Q: How does a binder cover a patch of leucine, valine and alanine on a set of helices while accommodating the glutamates and polar groups beside it? That is the problem posed by this site on an anti-sigma factor antagonist from Pseudonocardia. The binder is a nanobody, and both chains are numbered sequentially, with no antibody numbering scheme.

The target sequence: MSSETPTGVGGDQGPDVGEVVRFEVTEHGDGAVVVGVHGEIDTMTAPVLSERLAERIGSASLLVVDLTRVTFLGSAGLAALVEGKEKAENAGSRLRLVCGSHAVTRALEATNLMSLFDVADGVPEALRTA

The starting nanobody: QVQLQESGGGLVQAGGSLRLSCAASGRISKIFFMGWYRQAPGKEREFVATIASWGVPLYADSVKGRFTISRDNAKNTVYLQMNSLKPEDTAVYYCAALNEIVMDLELLKSGYYSYWGQGTQVTVSS

Predicted structure:
């Protein structure tokens, strides 16, 4: 059985709610990072999303949040995304969303948030700059 | 806690204009919505306008086209520009702020806000 290799002294004792939500972080060239989100983003899991975004905002020039596998996006998740967008702008990073899920699209439309975000059809498109 | 301070109320003749301001101060978490409500004597409080931190406004039908809501996120301040004022606009105007996102915009119209100001009087004379 392989174990996760520690990469430093960053002892994160906060809960990983892996049975409800899962995150996959992939680093790409030119300072681009993709945060893949799977599962449900609610009051319990939105803080984890916020943390994953915050870890990359200061160092990534482009942060792609891939929500294609999100099955539920509640108001706490929307708040995390709005705050992430603002923090990215303040740090000089770009944030793009890949929304490929009815749950995500419906939530953004219901709140009139769709126009706030730079939305791409898929991860390959989101990674292309101008 | 967050405190809201309204200013800009007063007496104005019909057809005139006023600009209301409301600044939030205190321990401020992210404020996602700021809005204005009004209450005339003997009437229920009614929704006037609200604006999201991302700039999208929502107006009551009775003020659409005459009132403009805007906000300055850096100052946590919301403004209400009121033009073409009518005597029926006479009311105490209340500022409100919400530090969460709601999925049902009818909650905003119904007054689902975390913080409320003390109100400022607007009187429109004939």
């Amino acid at each position: 059985m392989s174990s996760e290799t520690p990469t430093g002294v960053g002892g994160d004792q906060g809960p990983d709610v892996g049975e409800v939500v899962r995150f996959e972080v992939t680093e790409h060239g030119d300072g681009a990072v993709v945060v893949g989100v799977h599962g449900e983003i609610d009051t319990m899991t939105a803080p984890v999303l916020s943390e994953r975004l915050a870890e990359r905002i200061g160092s990534a020039s482009l942060l792609v949040v891939d929500l294609t596998r999100v099955t539920f996006l509640g108001s706490a998740g929307l708040a995390a995304l709005v705050e992430g967008k603002e923090k990215a702008e303040n740090a000089g990073s770009r944030l793009r969303l890949v929304c490929g899920s009815h749950a995500v699209t419906r939530a953004l439309e219901a709140t009139n948030l769709m126009s706030l975000f730079d939305v791409a059809d898929g991860v390959p498109e989101a990674l292309r700059t101008a | 806690q967050v405190q809201l301070q309204e200013s800009g109320g007063g007496l104005v003749q019909a057809g005139g204009s006023l600009r209301l301001s409301c600044a939030a101060s205190g321990r401020i978490s992210k404020i996602f919505f700021m809005g204005w409500y009004r209450q005339a004597p003997g009437k229920e409080r009614e929704f006037v306008a609200t604006i999201a931190s991302w700039g999208v406004p929502l107006y009551a039908d009775s003020v659409k086209g005459r009132f403009t809501i805007s906000r300055d996120n850096a100052k946590n301040t919301v403004y209400l520009q009121m033009n073409s004022l009518k005597p029926e606009d006479t009311a105490v105007y209340y500022c409100a702020a919400l530090n969460e996102i709601v999925m049902d915009l009818e909650l905003l119209k119904s007054g689902y806000y975390s913080y409320w100001g003390q109100g400022t009087q607007v009187t429109v004379s004939s």

A: The starting design uses all three of its binding loops. In CDR1, K30 lies against the target's E83 and forms a salt bridge with E86, while F32 covers target residues A79, V82 and E83. In CDR2, W54 rests on the target's V82, L113 and L116 and hydrogen bonds to the backbone of its N112, a residue that binder V56 also touches. In CDR3, I101 makes a backbone hydrogen bond to target S75 and contacts S75, L78 and A79, and M103 meets the target's S75, L78 and A107.

These structures and all the changes in binding are predictions, not measurements. Each trial makes a mutation in the incumbent, the best design so far, and is compared with it.

Q: What happens in trial 1, with W54→F in CDR2?

A: It scores below the incumbent. Tryptophan offers a broad face to the target's V82, L113 and L116, along with a hydrogen bond to the N112 backbone. Phenylalanine is smaller and has no side-chain donor. Either loss could matter, but the variant cannot be placed reliably, so its contacts are unknown.

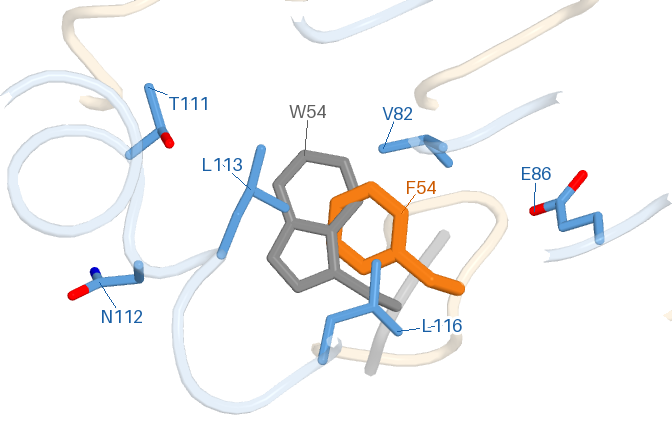
W54→F is shown near target V82, N112, L113 and L116, with the old side chain gray, the new one orange and the target's residues blue. Throughout, dashed lines are the polar contacts of just the one model drawn; some don't hold up in repeat predictions, and the text doesn't count them.

Q: And W54→Y in trial 2?

A: This also scores below the incumbent, so W54 stays. Again the bound arrangement is uncertain. Tyrosine can donate a hydrogen bond, which suggests that a ring with a donor is not enough, and that the size or geometry of tryptophan's double ring suits this spot.

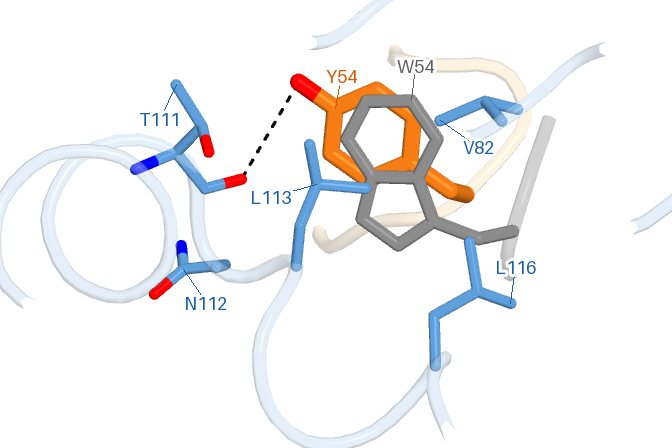
W54→Y is shown with target V82, T111, N112, L113 and L116.

Q: Trial 3 makes M103→L in CDR3. How does it fare?

A: Leucine scores below methionine and is dropped. M103 lies along the target's S75, L78 and A107, whereas the variant has no dependable placement. Both side chains are hydrophobic, so shape is the likely issue: a flexible, unbranched chain may settle where a forked one cannot.

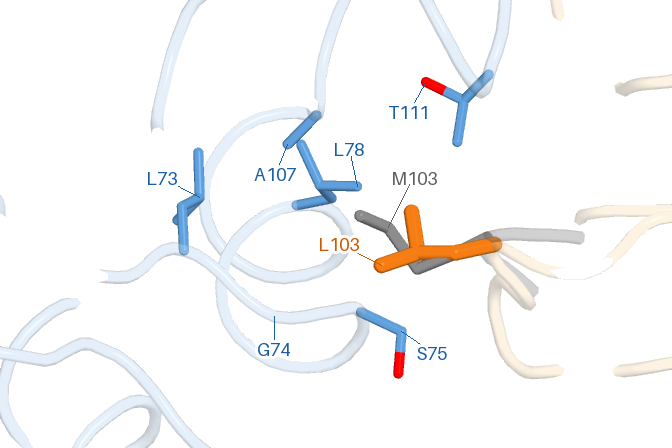
M103→L is shown with target L73, S75, L78, A107 and T111.

Q: What about F32→M in CDR1, in trial 4?

A: The variant scores below the incumbent. The phenylalanine ring covers A79, V82 and E83 on a target helix, and the prediction leaves methionine's position unresolved. A flexible chain plausibly covers that surface less well than a rigid, flat ring.

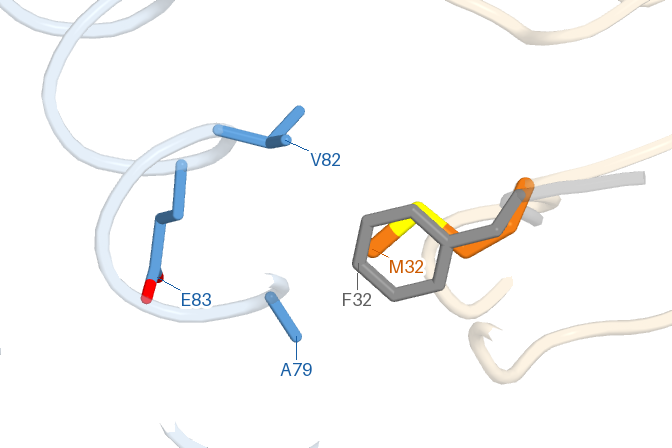
F32→M is shown with target A79, V82 and E83.

Q: Trial 5 is V56→Y, in CDR2. What is the result?

A: It scores above the starting design and becomes the incumbent. Valine simply touches N112 in a target loop, while tyrosine both lies against it and hydrogen bonds to it. The gain could come from the broader surface, the new bond or both.

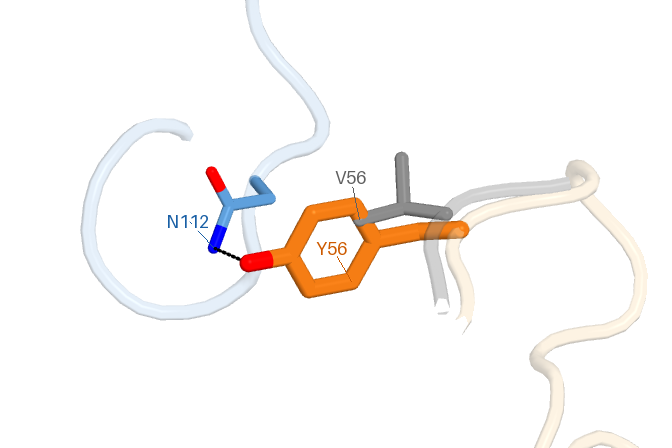
V56→Y is shown with target N112.

Q: How does F32→S do in trial 6?

A: It scores far below the incumbent. No trustworthy bound structure emerges, but serine is small and polar, and presumably leaves bare much of the target surface that F32 covers at A79, V82 and E83.

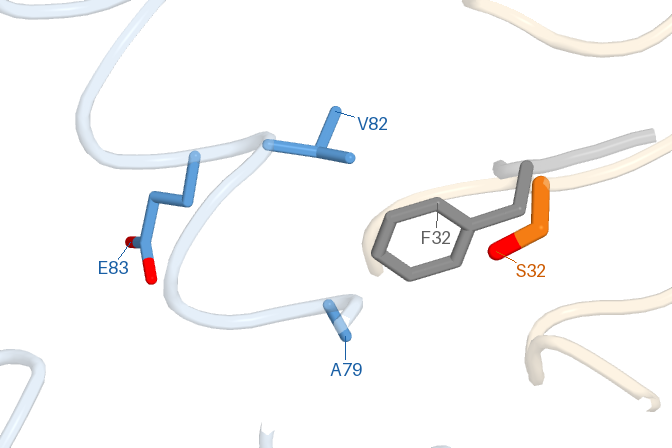
F32→S is shown with target A79, V82 and E83.

Q: What does Y56→F do in trial 7?

A: The two score about level, and Y56 is kept. Phenylalanine still rests on target N112 without the hydrogen bond, which suggests that the ring matters more than the hydroxyl. However, binder W54 also gains contact with target T111 and a hydrogen bond to its backbone, and these could mask a loss.

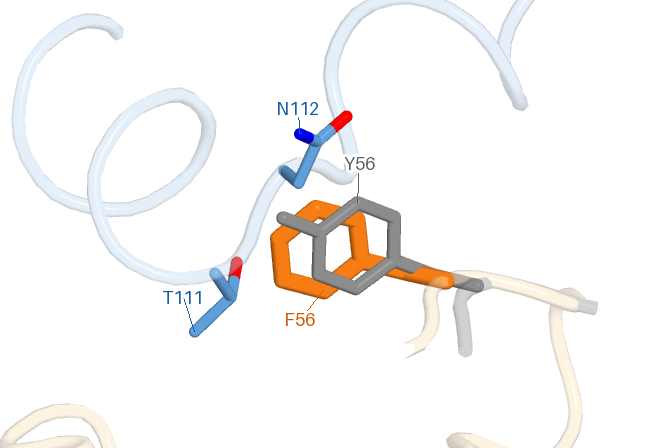
Y56→F is shown with target T111 and N112.

Q: And trial 8, S53→G in CDR2?

A: Glycine scores below the incumbent, so S53 remains. Serine only grazes the target's V82 and E86. Glycine makes no lasting contact, and its neighbour W54 loses touch with target V82. Since glycine loosens a backbone, serine may be helping to hold the loop that presents W54.

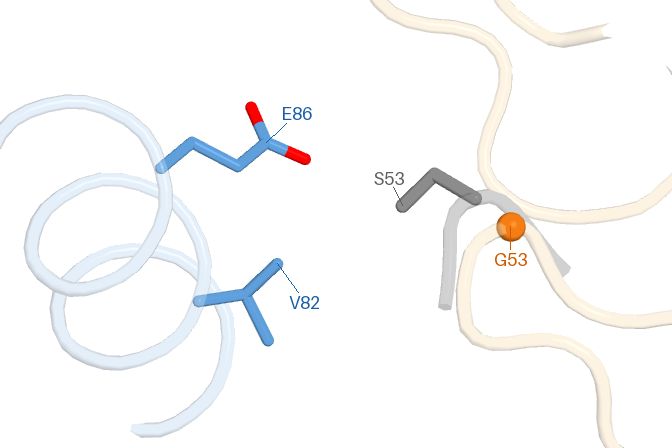
S53→G is shown with target V82 and E86.

Q: Where does Y56→T land in trial 9?

A: Far below the incumbent. Both the packing and the hydrogen bond with target N112 disappear, and a new contact between binder M103 and target T111 does not make up the difference. Threonine has a hydroxyl too, but is probably too short to reach.

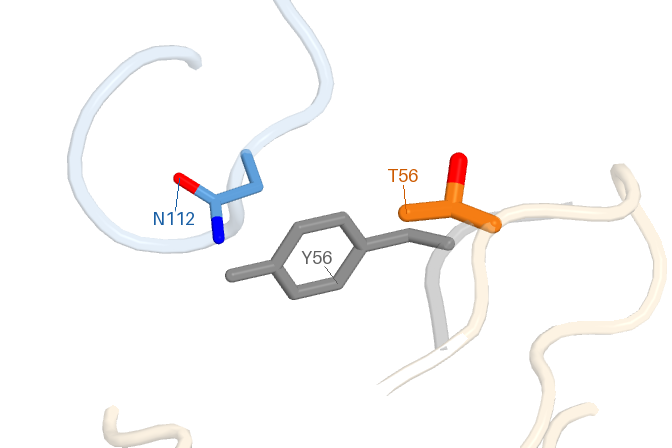
Y56→T is shown with target N112.

Q: Trial 10 makes F32→L. What follows?

A: That design scores far below the incumbent. It cannot be positioned with confidence, so what replaces the ring's contacts with target A79, V82 and E83 is unclear. Leucine is strongly hydrophobic, which suggests that this position needs more than a greasy side chain.

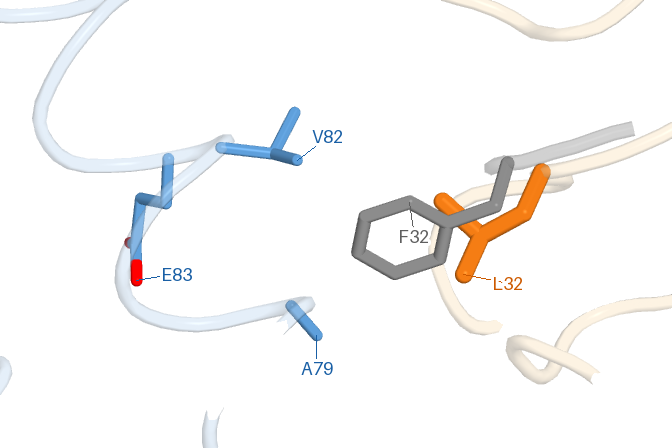
F32→L is shown with target A79, V82 and E83.

Q: What about L105→F in CDR3, in trial 11?

A: It scores below the incumbent and is not kept. Leucine just brushes the target's A110 and N112, whereas phenylalanine settles on T111. Binder W54 and M103 also pick up T111, and W54 regains a hydrogen bond to the target's N112 backbone, absent in the incumbent, but loses V82. That loss, also seen with S53→G, may contribute. Added contacts evidently do not guarantee better predicted binding.

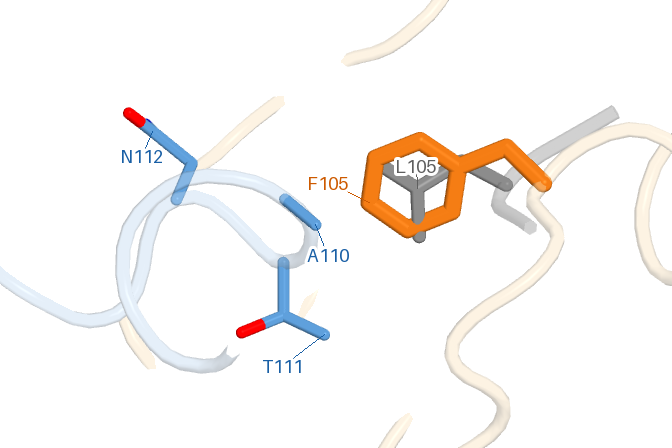
L105→F is shown with target A110, T111 and N112.

Q: How does trial 12, M103→F, turn out?

A: Phenylalanine scores far below methionine. In the incumbent, M103 fits against target L78 and A107, while the variant yields no reliable arrangement. Taken with the leucine result, this suggests a space that suits a slender chain and has little room for a rigid ring.

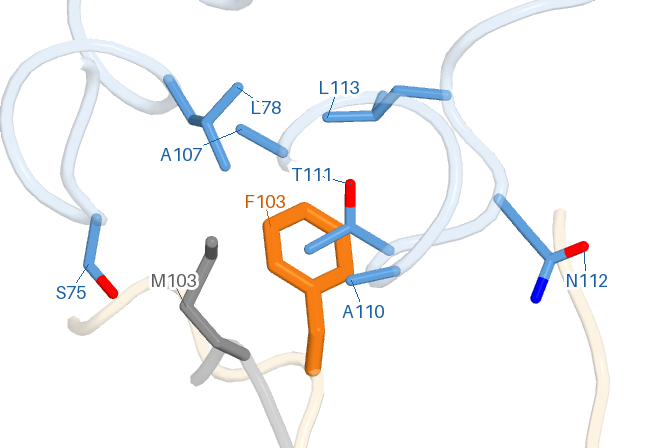
M103→F is shown with the variant laid onto the earlier design's pose, near target S75, L78, A107 and T111.

Q: Trial 13 is K30→F, in CDR1. How does it compare?

A: It scores roughly even with the incumbent, which keeps K30. The salt bridge to target E86 gives way to a ring lying against V82, E83 and E86, and binder W54 recovers its bond to the target's N112 backbone. Glutamate has a nonpolar stem that a ring can cover, so the new contacts may offset the lost charge pair.

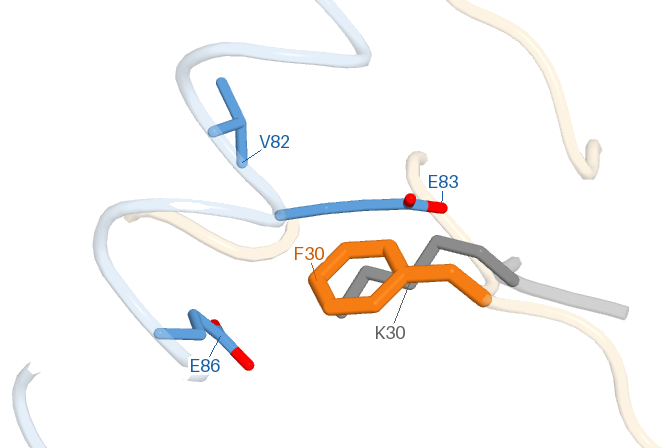
K30→F is shown with target V82, E83 and E86.

Q: And Y56→L in trial 14?

A: This one scores below the incumbent. Leucine still touches target N112 but makes no hydrogen bond to it. Phenylalanine lacks that bond too and holds level, so the likelier explanation is that a flat aromatic face suits the asparagine's planar amide better than a branched chain does.

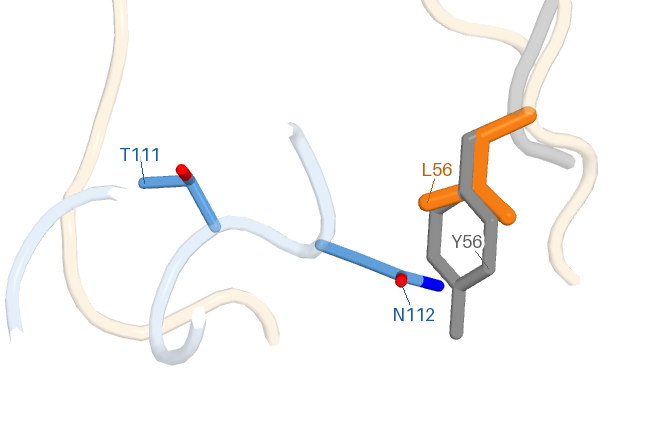
Y56→L is shown with target T111 and N112.

Q: What comes of S29→L in CDR1, in trial 15?

A: It scores above the incumbent and takes its place, carrying Y56 along. Neither serine nor leucine makes a persistent contact with the target. Elsewhere, binder W54 gains hydrogen bonds to the backbone of target T111 and N112. The effect may be indirect, through loop shape or the seating of the nanobody, but the contacts do not show how.

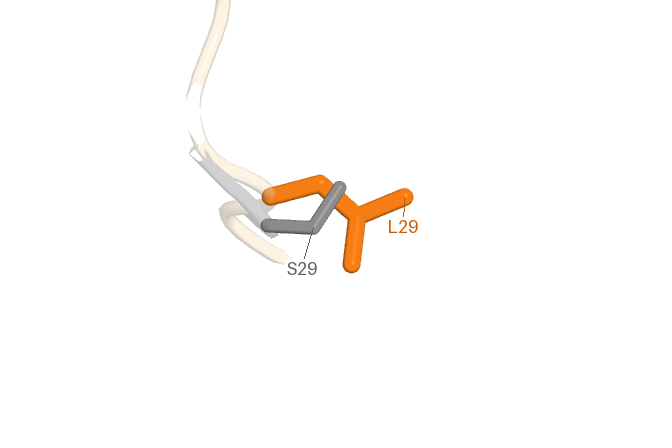
S29→L is shown with no target residue close enough to be drawn.

Q: Trial 16 makes F33→Y, also in CDR1. What happens?

A: Tyrosine scores above phenylalanine, so Y33 joins L29 and Y56 in the new incumbent. The mutation adds a hydroxyl to the residue next to binder F32, but neither the old nor the new side chain steadily touches the target. The contacts leave this gain unexplained.

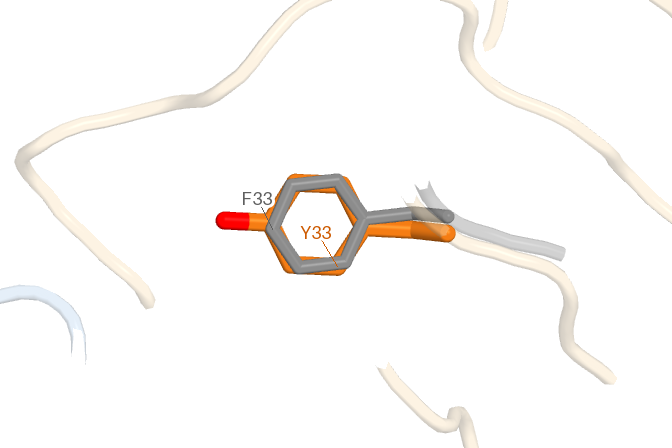
F33→Y is shown with no target residue close enough to be drawn.

Q: What about F32→I in trial 17?

A: It scores far below the incumbent, and F32 stays. Isoleucine keeps none of the ring's hold on target A79, V82 and E83. Binder W54 also loses its packing and backbone bond with target T111, although binder L105 gains contact with N112. The shorter, branched side chain probably fails to reach the helix, and the disturbance appears to spread across the interface.

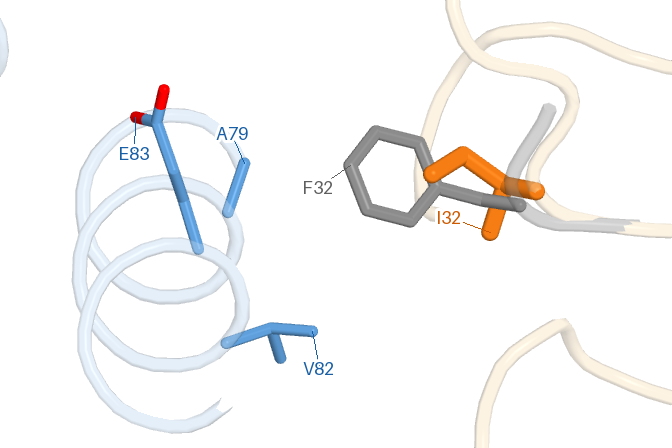
F32→I is shown with target A79, V82 and E83.

Q: Which design is best overall?

A: The incumbent from trial 16, carrying S29→L, F33→Y and V56→Y. It scores far above the starting design, and its interface is predicted with moderate confidence.

Its sequence: QVQLQESGGGLVQAGGSLRLSCAASGRILKIFYMGWYRQAPGKEREFVATIASWGYPLYADSVKGRFTISRDNAKNTVYLQMNSLKPEDTAVYYCAALNEIVMDLELLKSGYYSYWGQGTQVTVSS

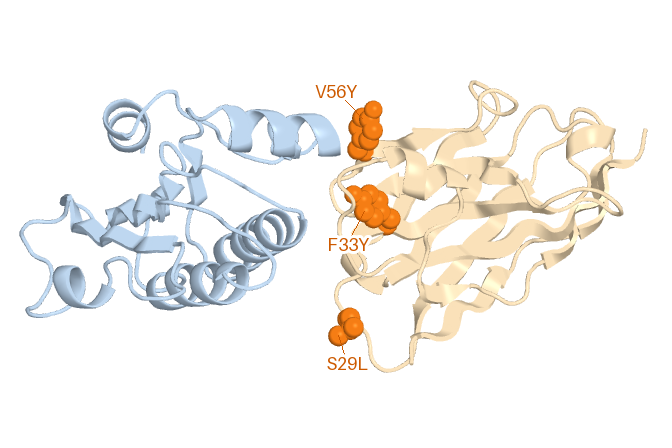
The whole final complex is shown with the target pale blue, the binder pale orange and the side chains from S29→L, F33→Y and V56→Y as orange spheres.

Q: So what does this target want from a binder?

A: The predictions favor nonpolar side chains of particular shapes, with hydrogen bonds at the polar edges. Binder position 32 prefers phenylalanine over the target's A79, V82 and E83. Position 54 prefers tryptophan, which in the final design lies on target T111, L113 and L116 and bonds to the backbone of T111 and N112. Position 56 does best with an aromatic ring against target N112, tyrosine and phenylalanine serving about equally. Position 103 prefers slender methionine against target S75, L78 and A107. Binder I101 also carries part of the interface, at target S75, L78 and A79, though no trial varies it.

At binder position 30, either lysine's salt bridge or phenylalanine's packing is acceptable. The predictions also favor L29 and Y33, despite their lack of steady target contact. They argue against non-aromatic replacements at 32 or 56, smaller rings at 54, branching or a ring at 103, glycine at 53 and phenylalanine at 105.